The target is the CRISPR system Cms protein Csm2 from Planctomycetota.

Target sequence: MSQPYRSGGSRGGGPPHGGSRPGGPPTPRPANPANSLFDVTKPDAELYDDLAEKQADVFVSDKIASSQLRRFFSEIKDLYRRFNSLTKANSTGDDEAIYKSHIEPQFRMMRSKIAYTVGRASNVKVPYAFADFLSLGISKVRSAKDFRRFVLHFEAVVGFMYGKDALSK

Starting minibinder sequence: QHFNSEERNIIEFVRLMLPDEQAEAFVEALERGSRSGRSALEVLKRFLAEHGSDKPAIYFRAFFRRVRR

Backbone model:
Amino acid sequence: MSQPYRSGGSRGGGPPHGGSRPGGPPTPRPANPANSLFDVTKPDAELYDDLAEKQADVFVSDKIASSQLRRFFSEIKDLYRRFNSLTKANSTGDDEAIYKSHIEPQFRMMRSKIAYTVGRASNVKVPYAFADFLSLGISKVRSAKDFRRFVLHFEAVVGFMYGKDALSK
Amino acid sequence: QHFNSEERNIIEFVRLMLPDEQAEAFVEALERGSRSGRSALEVLKRFLAEHGSDKPAIYFRAFFRRVRR
Repeated sequence: MSQPYRSGGSRGGGPPHGGSRPGGPPTPRPANPANSLFDVTKPDAELYDDLAEKQADVFVSDKIASSQLRRFFSEIKDLYRRFNSLTKANSTGDDEAIYKSHIEPQFRMMRSKIAYTVGRASNVKVPYAFADFLSLGISKVRSAKDFRRFVLHFEAVVGFMYGKDALSK
Repeated sequence: QHFNSEERNIIEFVRLMLPDEQAEAFVEALERGSRSGRSALEVLKRFLAEHGSDKPAIYFRAFFRRVRR
């Protein structure tokens, strides 16, 4: 989970202070690696079973609201559907090129969306453990192969979450 | 018809994973099953057997394995 750094860089010419910051902006939280068990070096059987179940167990102590889970999971599923559609239409079969050009930018942009959601007060909370799972998981994906495996891992995680009642209402 | 918390949880899961048409069909099957005293898990298992020609998707397998524990 990445937050914009406060630095004296190119933003230094902005307004003196765009409105009051009486408590200042939210302090960036370092992502906790313990919250993301996804590991591209593990076999598929572990990713979609033991690791996914353990990942769902991480979420039990501070449950994500089902509406926020649906928001993030559906967006990733939409990317996956788009990826599969593009790869079927491409007679050359270069999945990596398709991933890099059509999927990866939007997939990585989800890290910013997650950080924005966590950094602002809202009626519906996104727990830090879930935010870390997504942000760190996305950062571990470096190829079309890893993207597919992450999506399937996340599907299994959601299955275990619903079976474990790891969601809040 | 009112659904209990377990039924609502499974409806949410099905709506998340399946296309809207299939999810609606499941909700209708659950309404009938609930009136007949069937559990939501039983209704879901029967629904997938009737409407699936493939092995259950990873997320359904994960769900069923966890509820058994």

All structures and binding outcomes here are computational predictions, not experimental measurements.

## Design 1

Q: Could N9Y and Y59L cost the starting binder some of its predicted grip on the target?

A: Yes, the predicted grip loosens sharply. Originally, N9 in binder helix 1 rests against target Y162 and hydrogen-bonds to its backbone, while Y59 in helix 4 touches target E155. The variant cannot be placed reliably, so its contacts are unknown. The starting binder remains the current lead.

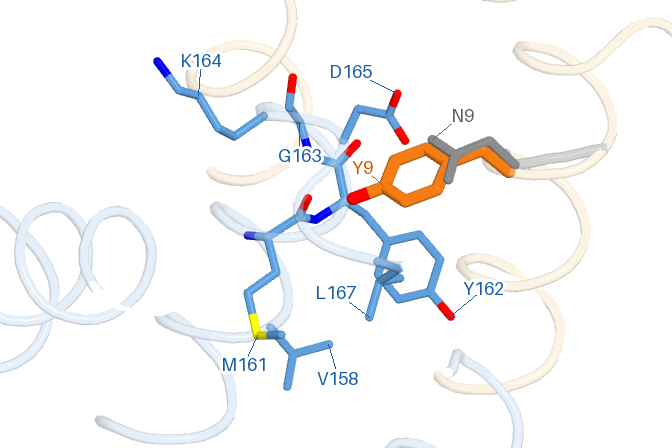
N9Y overlaid on the earlier pose near target Y162 and D165, with the old side chain gray, the new one orange and target residues blue. In every panel, a dashed line is a polar contact in that particular model; only those that persist from model to model count as bonds in the text.

## Design 2

Q: True or false: relative to the current lead, F13V, M17L, I58L and R66Y would favor predicted binding.

A: False; they are predicted to disfavor it strongly, leaving no dependable pose. In the lead, F13 covers target V158, G159 and Y162, M17 meets F73 and V158, and I58 meets Y48, L152 and A156. Tyrosine cannot reproduce R66's salt bridges to target E53 and D57, but any of the substitutions could be responsible.

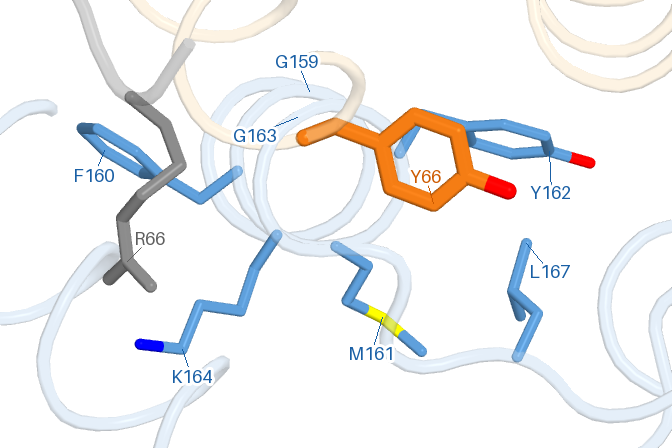
R66Y overlaid on the earlier pose near target F160, G163 and K164.

## Design 3

Q: Might you tell me whether F13Y and L16D make this a weaker binder in the model?

A: Yes, a far weaker predicted binder, with no trustworthy placement. Binder L16 normally lies against target R70, F73 and Y162. Aspartate would put a charge beside those aromatic rings, plausibly at a cost, while tyrosine adds a hydroxyl to the neighboring hydrophobic contact.

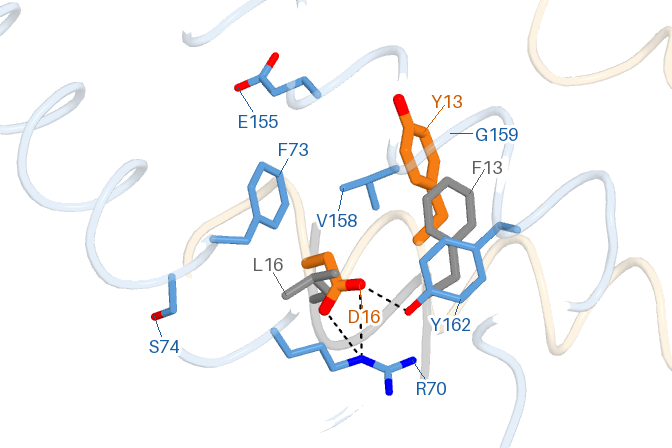
L16D and F13Y with target R70, F73, V158 and Y162.

## Design 4

Q: Is predicted binding preserved with F63A and R66T?

A: No, it is greatly reduced, and the modelled pose is uncertain. Binder F63 lies across target G159, Y162 and G163. Glycines leave a flat helix surface that a ring can cover and alanine probably cannot, although the shortening of R66 may also contribute.

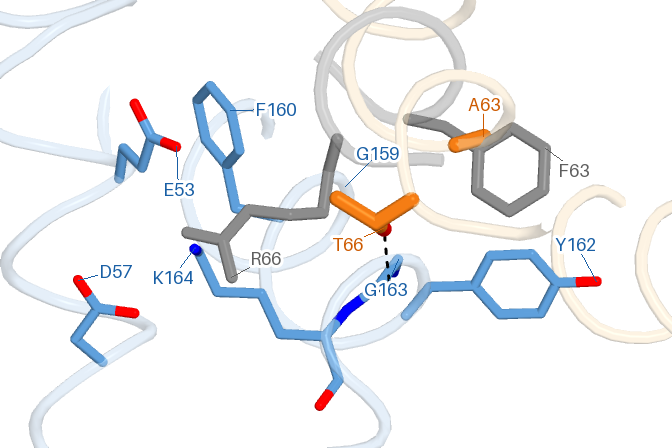
R66T and F63A with target E53, D57, G159 and G163.

## Design 5

Q: Claim: the A25K and I58F variant is a better predicted binder than the current lead. Agree or disagree?

A: Disagree; it is predicted to bind far worse and finds no convincing pose. A25, in binder helix 2, has no lasting target contact. I58 sits against target Y48, L152 and A156, where phenylalanine may be too bulky.

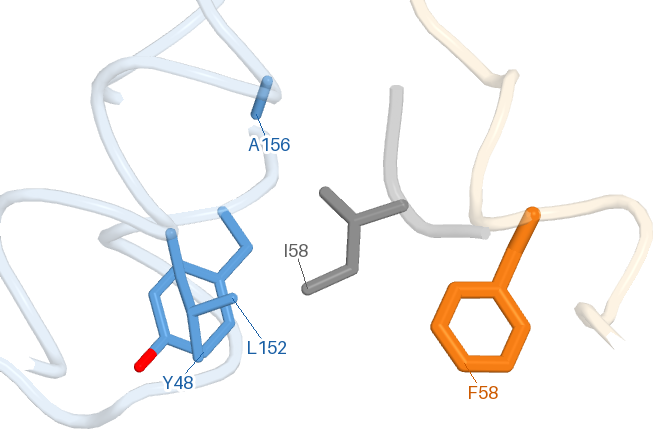
I58F overlaid on the earlier pose near target Y48, L152 and A156.

## Design 6

Q: Could F63H and R65L cost the binder some of its modelled grip?

A: Yes, the modelled grip loosens greatly, and the placement is unreliable. Histidine offers a smaller, more polar ring to target G159 and G163, and leucine cannot keep R65's salt bridge to target D49. Either loss could matter.

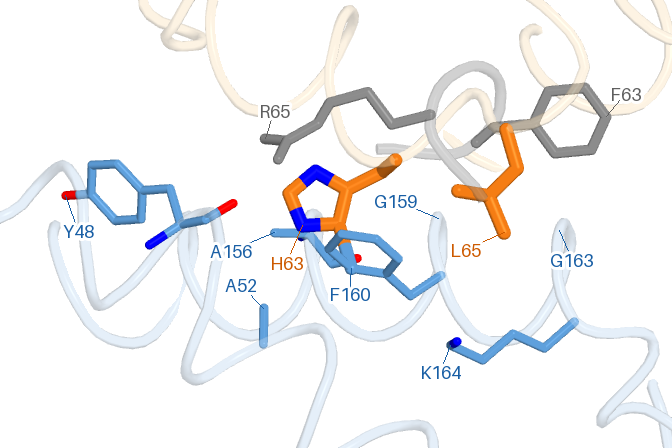
F63H and R65L with target Y48, G159, F160 and G163.

## Design 7

Q: True or false: relative to the current lead, L16F and I58A would favor predicted binding.

A: False; predicted binding falls steeply, with no credible pose. Phenylalanine may crowd the space L16 occupies beside target R70, F73 and Y162, while alanine may fall short of target Y48 and L152.

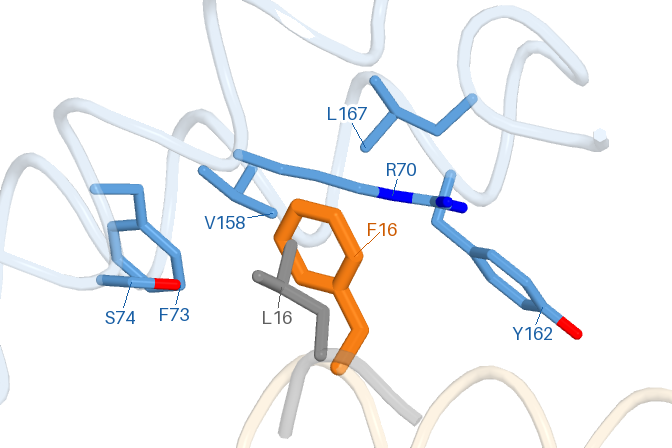
L16F with target R70, F73 and Y162.

## Design 8

Q: I was wondering whether I58T and Y59G make this a weaker binder in the model.

A: Not weaker; it is predicted to be stronger. T58 retains isoleucine's contacts with target Y48 and L152, gives up A156, and adds hydrogen bonds to E155 and the L152 backbone. G59 only grazes the target where tyrosine leaned on E155. Binder M17 trades target V158 for E155, and its backbone hydrogen-bonds to K77.

Threonine's hydroxyl may supply what leucine, phenylalanine and alanine could not, and removing the tyrosine may let the helix settle. Their shares cannot be separated. Both carry forward in the new lead.

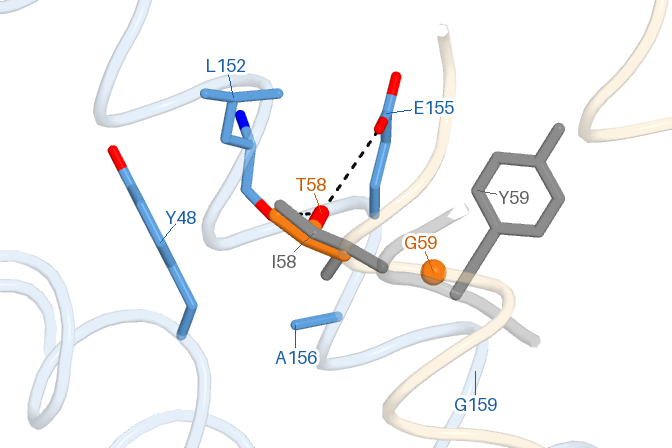
I58T and Y59G with target Y48, L152, E155 and A156.

## Design 9

Q: Is predicted binding preserved with N9S and F13Y?

A: No, it is heavily reduced. S9 hardly reaches target Y162, losing asparagine's backbone hydrogen bond, and binder T58 loses its bond to target E155. Y13 keeps phenylalanine's partners, target V158, G159 and Y162, but its hydroxyl finds no hydrogen bond to the target. Both designs containing F13Y fare badly, though neither isolates it.

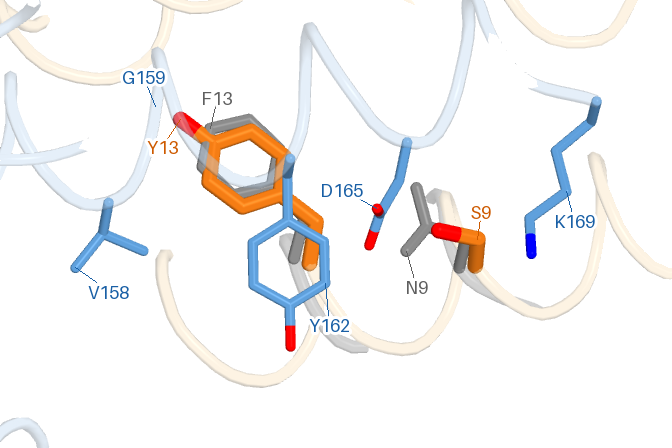
F13Y and N9S with target V158, G159 and Y162.

## Design 10

Q: Claim: the F13W and F63W variant is a better predicted binder than the current lead. Agree or disagree?

A: Disagree; it is predicted to bind far worse. W13 leaves target G159, spreads to L69, R70, F73 and L167, and hydrogen-bonds to S66. W63 exchanges target Y162 for F160. The binder shifts, and its N9 abandons target Y162 for S66, R70 and L167. Despite the new contacts, the larger rings seem to push the binder out of its better fit.

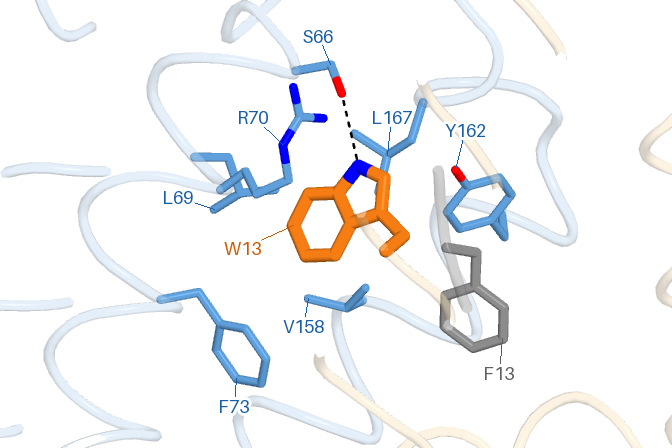
F13W with target S66, L69, R70, F73 and Y162.

## Design 11

Q: Could L16A, M17Q, R65Y and V67L cost the binder some of its predicted grip?

A: Yes, the predicted grip loosens severely, and no pose is dependable. The first two substitutions reduce the hydrophobic surface facing target F73. R65Y removes the charge paired with target D49, and V67L adds bulk beside target G163. The cause cannot be narrowed further.

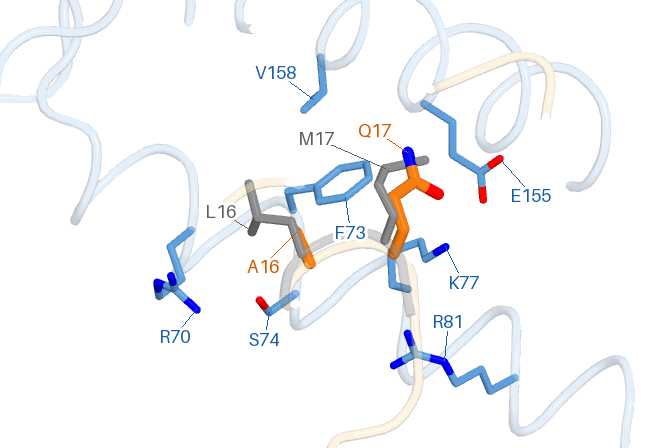
L16A and M17Q overlaid on the earlier pose near target R70, F73 and K77.

## Design 12

Q: True or false: relative to the current lead, L18A, F63H, R66A and R69A would favor predicted binding.

A: False; they are predicted to disfavor it. A18 loses a faint touch on target R81, while H63 keeps phenylalanine's partners. A66 still meets target F160 and G163, but the salt bridges from R66 to E53 and D57, and from R69 to E53, disappear. Binder R65 picks up target D50 and E53, evidently without making up for the combined changes, which also break N9's bond to target Y162.

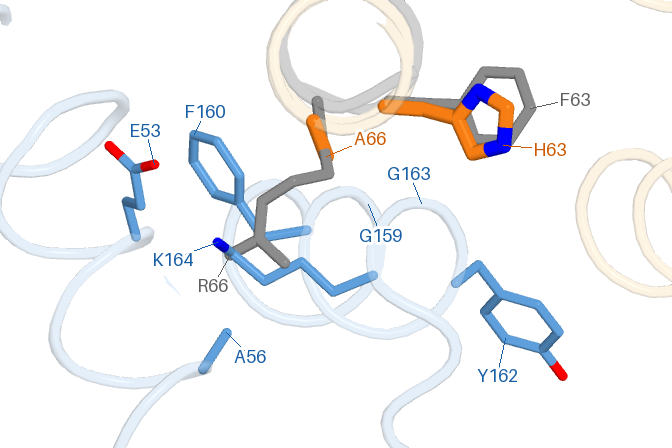
R66A and F63H with target E53, F160, Y162 and G163.

## Design 13

Q: Might you tell me whether L18S and R65K make this a weaker binder in the model?

A: Yes, a much weaker predicted binder that cannot be placed with certainty. Loop residue L18 only brushes target R81, and lysine retains the charge R65 presents to target D49, so the contacts do not readily explain the drop. Arginine's shape against target F160 may matter, or L18 may support the binder's own fold.

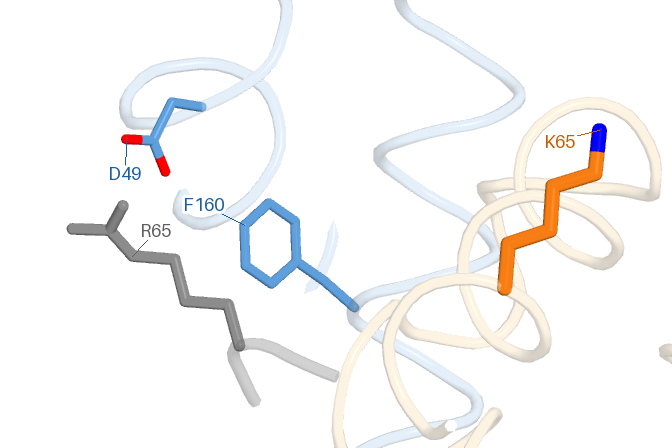
R65K overlaid on the earlier pose near target D49 and F160.

## Design 14

Q: Is predicted binding preserved with L16V and R69D?

A: No, it is reduced. V16 keeps target R70, F73 and Y162 and adds L69, but binder N9 and E12 each lose an interaction with Y162. D69 forfeits arginine's salt bridge to target E53, and an acid seems a poor match for that acidic region.

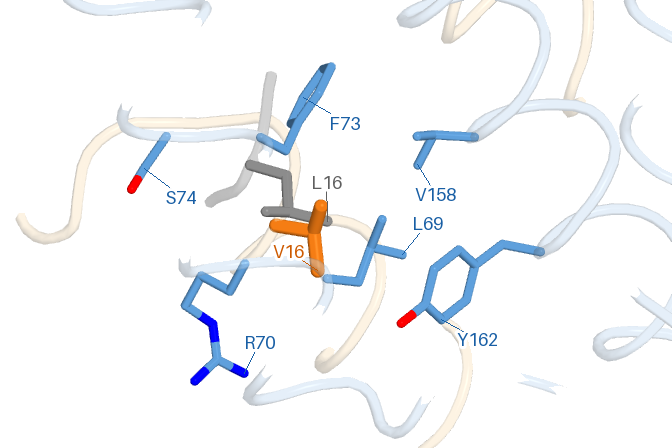
L16V with target L69, R70, F73 and Y162.

## Design 15

Q: Claim: the P19R and A62L variant is a better predicted binder than the current lead. Agree or disagree?

A: Disagree; it is predicted to bind much worse. In the binder's loop, R19 brings a positive charge near target R81, which proline merely skimmed. L62 keeps alanine's contacts with target A156 and F160 but loses G159, and binder T58 loses target Y48 and its bond to L152. Charge repulsion and a wedged-out helix are both plausible causes.

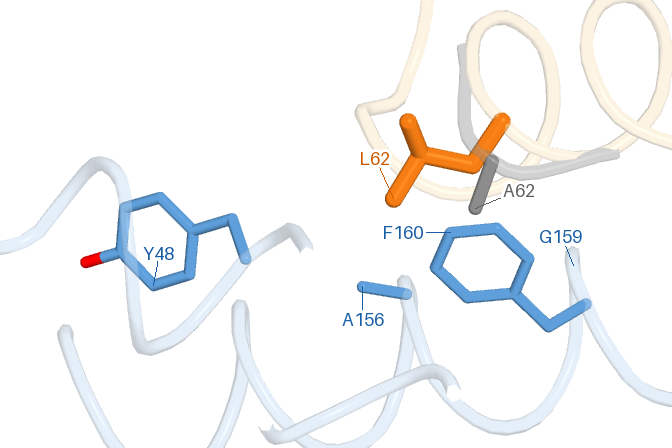
A62L with target Y48, A156, G159 and F160.

## Design 16

Q: Could E12Y, A62W, R65Y and R66T cost the binder some of its modelled grip?

A: Yes, the modelled grip loosens. Y12 still touches target Y162 but lacks glutamate's hydrogen bonds to it and S66. Y65 and T66 give up the salt bridges to target D49, E53 and D57. W62 reaches target Y48 and D49, yet binder T58 loses Y48 and L152. As with leucine, bulk at position 62 appears to dislodge T58.

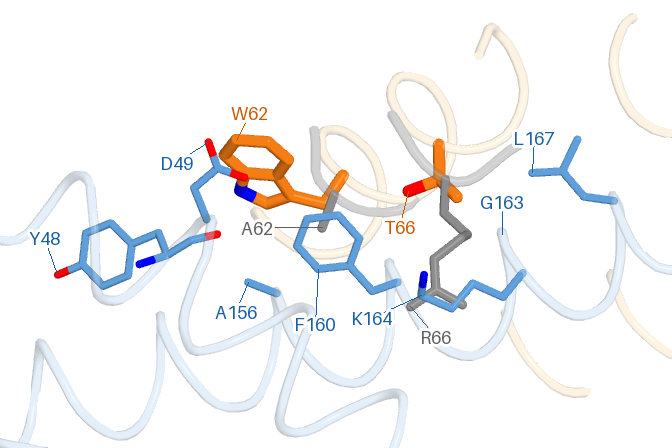
R66T and A62W with target Y48, D49, F160 and K164.

## Design 17

Q: True or false: relative to the current lead, E6L and K55E would favor predicted binding.

A: True. Neither original residue has a lasting target contact. Now L6 in helix 1 rests against target A166, and loop residue E55 hydrogen-bonds to target Y80. Binder N9 switches its bond from target Y162 to D165, E12 reaches R70 and P56 meets L152, while T58 loses its bond to E155.

The gain may come from widening the interface, or from placing an acid near target K77 and R81. Both substitutions carry forward in the new lead.

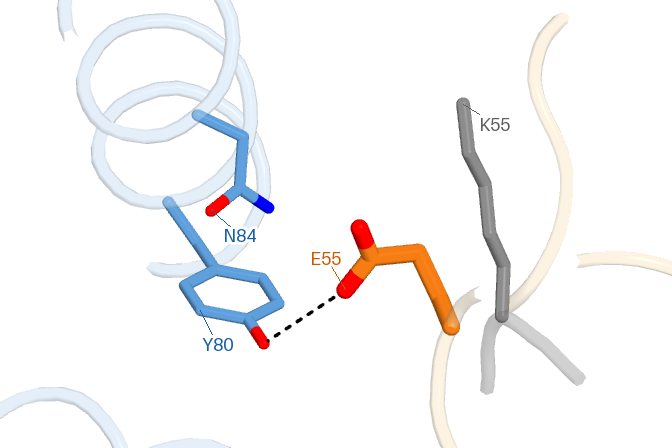
K55E with target Y80 and N84.

## Design 18

Q: I was wondering whether N9H, P56G, A57R and R66A make this a weaker binder in the model.

A: Not weaker; the prediction is stronger, in fact. H9 replaces asparagine's bond to target D165 with one to the Y162 backbone and lies against Y162, D165, A166 and K169. G56 gives up target L152, and both it and R57 only skim E155. Binder E55 now forms salt bridges with target K77 and R81, perhaps helped by a more flexible loop, and P19 settles against R81.

In the previous lead, R66 has already lost its salt bridges and sits near positively charged target K164. Alanine removes that likely repulsion while keeping F160 and G163. R66A also appears in the weaker design 12, so its value may depend on context. All four substitutions carry forward.

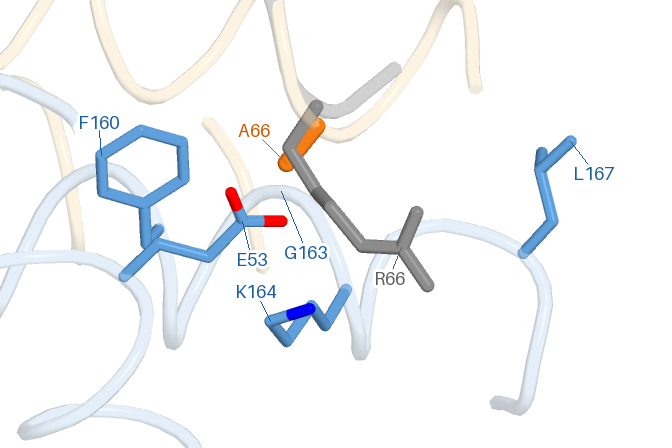
R66A with target E53, F160, G163 and K164.

## What the target wants

Design 18 is the best overall, with a confidently modelled interface and far better predicted binding than the start.

Final sequence: QHFNSLERHIIEFVRLMLPDEQAEAFVEALERGSRSGRSALEVLKRFLAEHGSDEGRTGFRAFFRAVRR

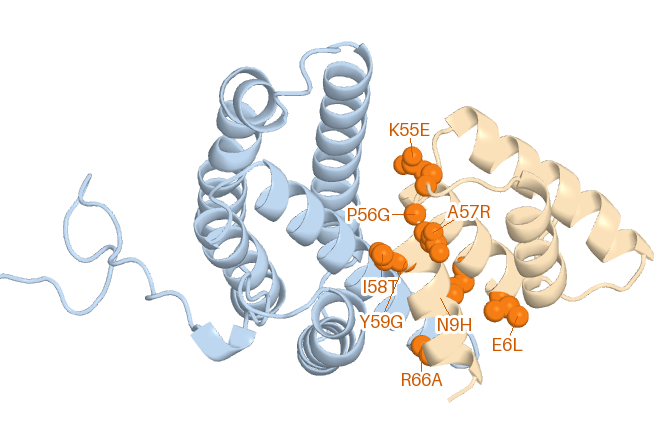
The final complex, with the target pale blue, the binder pale orange and side chains that differ from the start as orange spheres.

Every design combines substitutions, so preferences at single positions are inferences. The predictions favor a closely fitted hydrophobic core: binder F13 and F63 over target G159 and Y162, L16 and M17 against target F73, and a small A62 against target A156, G159 and F160. At position 58 they favor threonine, which both touches and hydrogen-bonds to target L152, with glycine next to it at 59.

Around that core, they favor leucine at 6 by target A166, histidine at 9 bonding to the Y162 backbone, and matched charges: binder E12 with target R70, E55 with K77 and R81, R65 with D49, and R69 with E53. Position 66 can be small.

The predictions disfavor designs that enlarge position 62, resize or add polarity to the residues at 13, 16 and 63, replace R65 or R69, or put a positive charge beside target R81.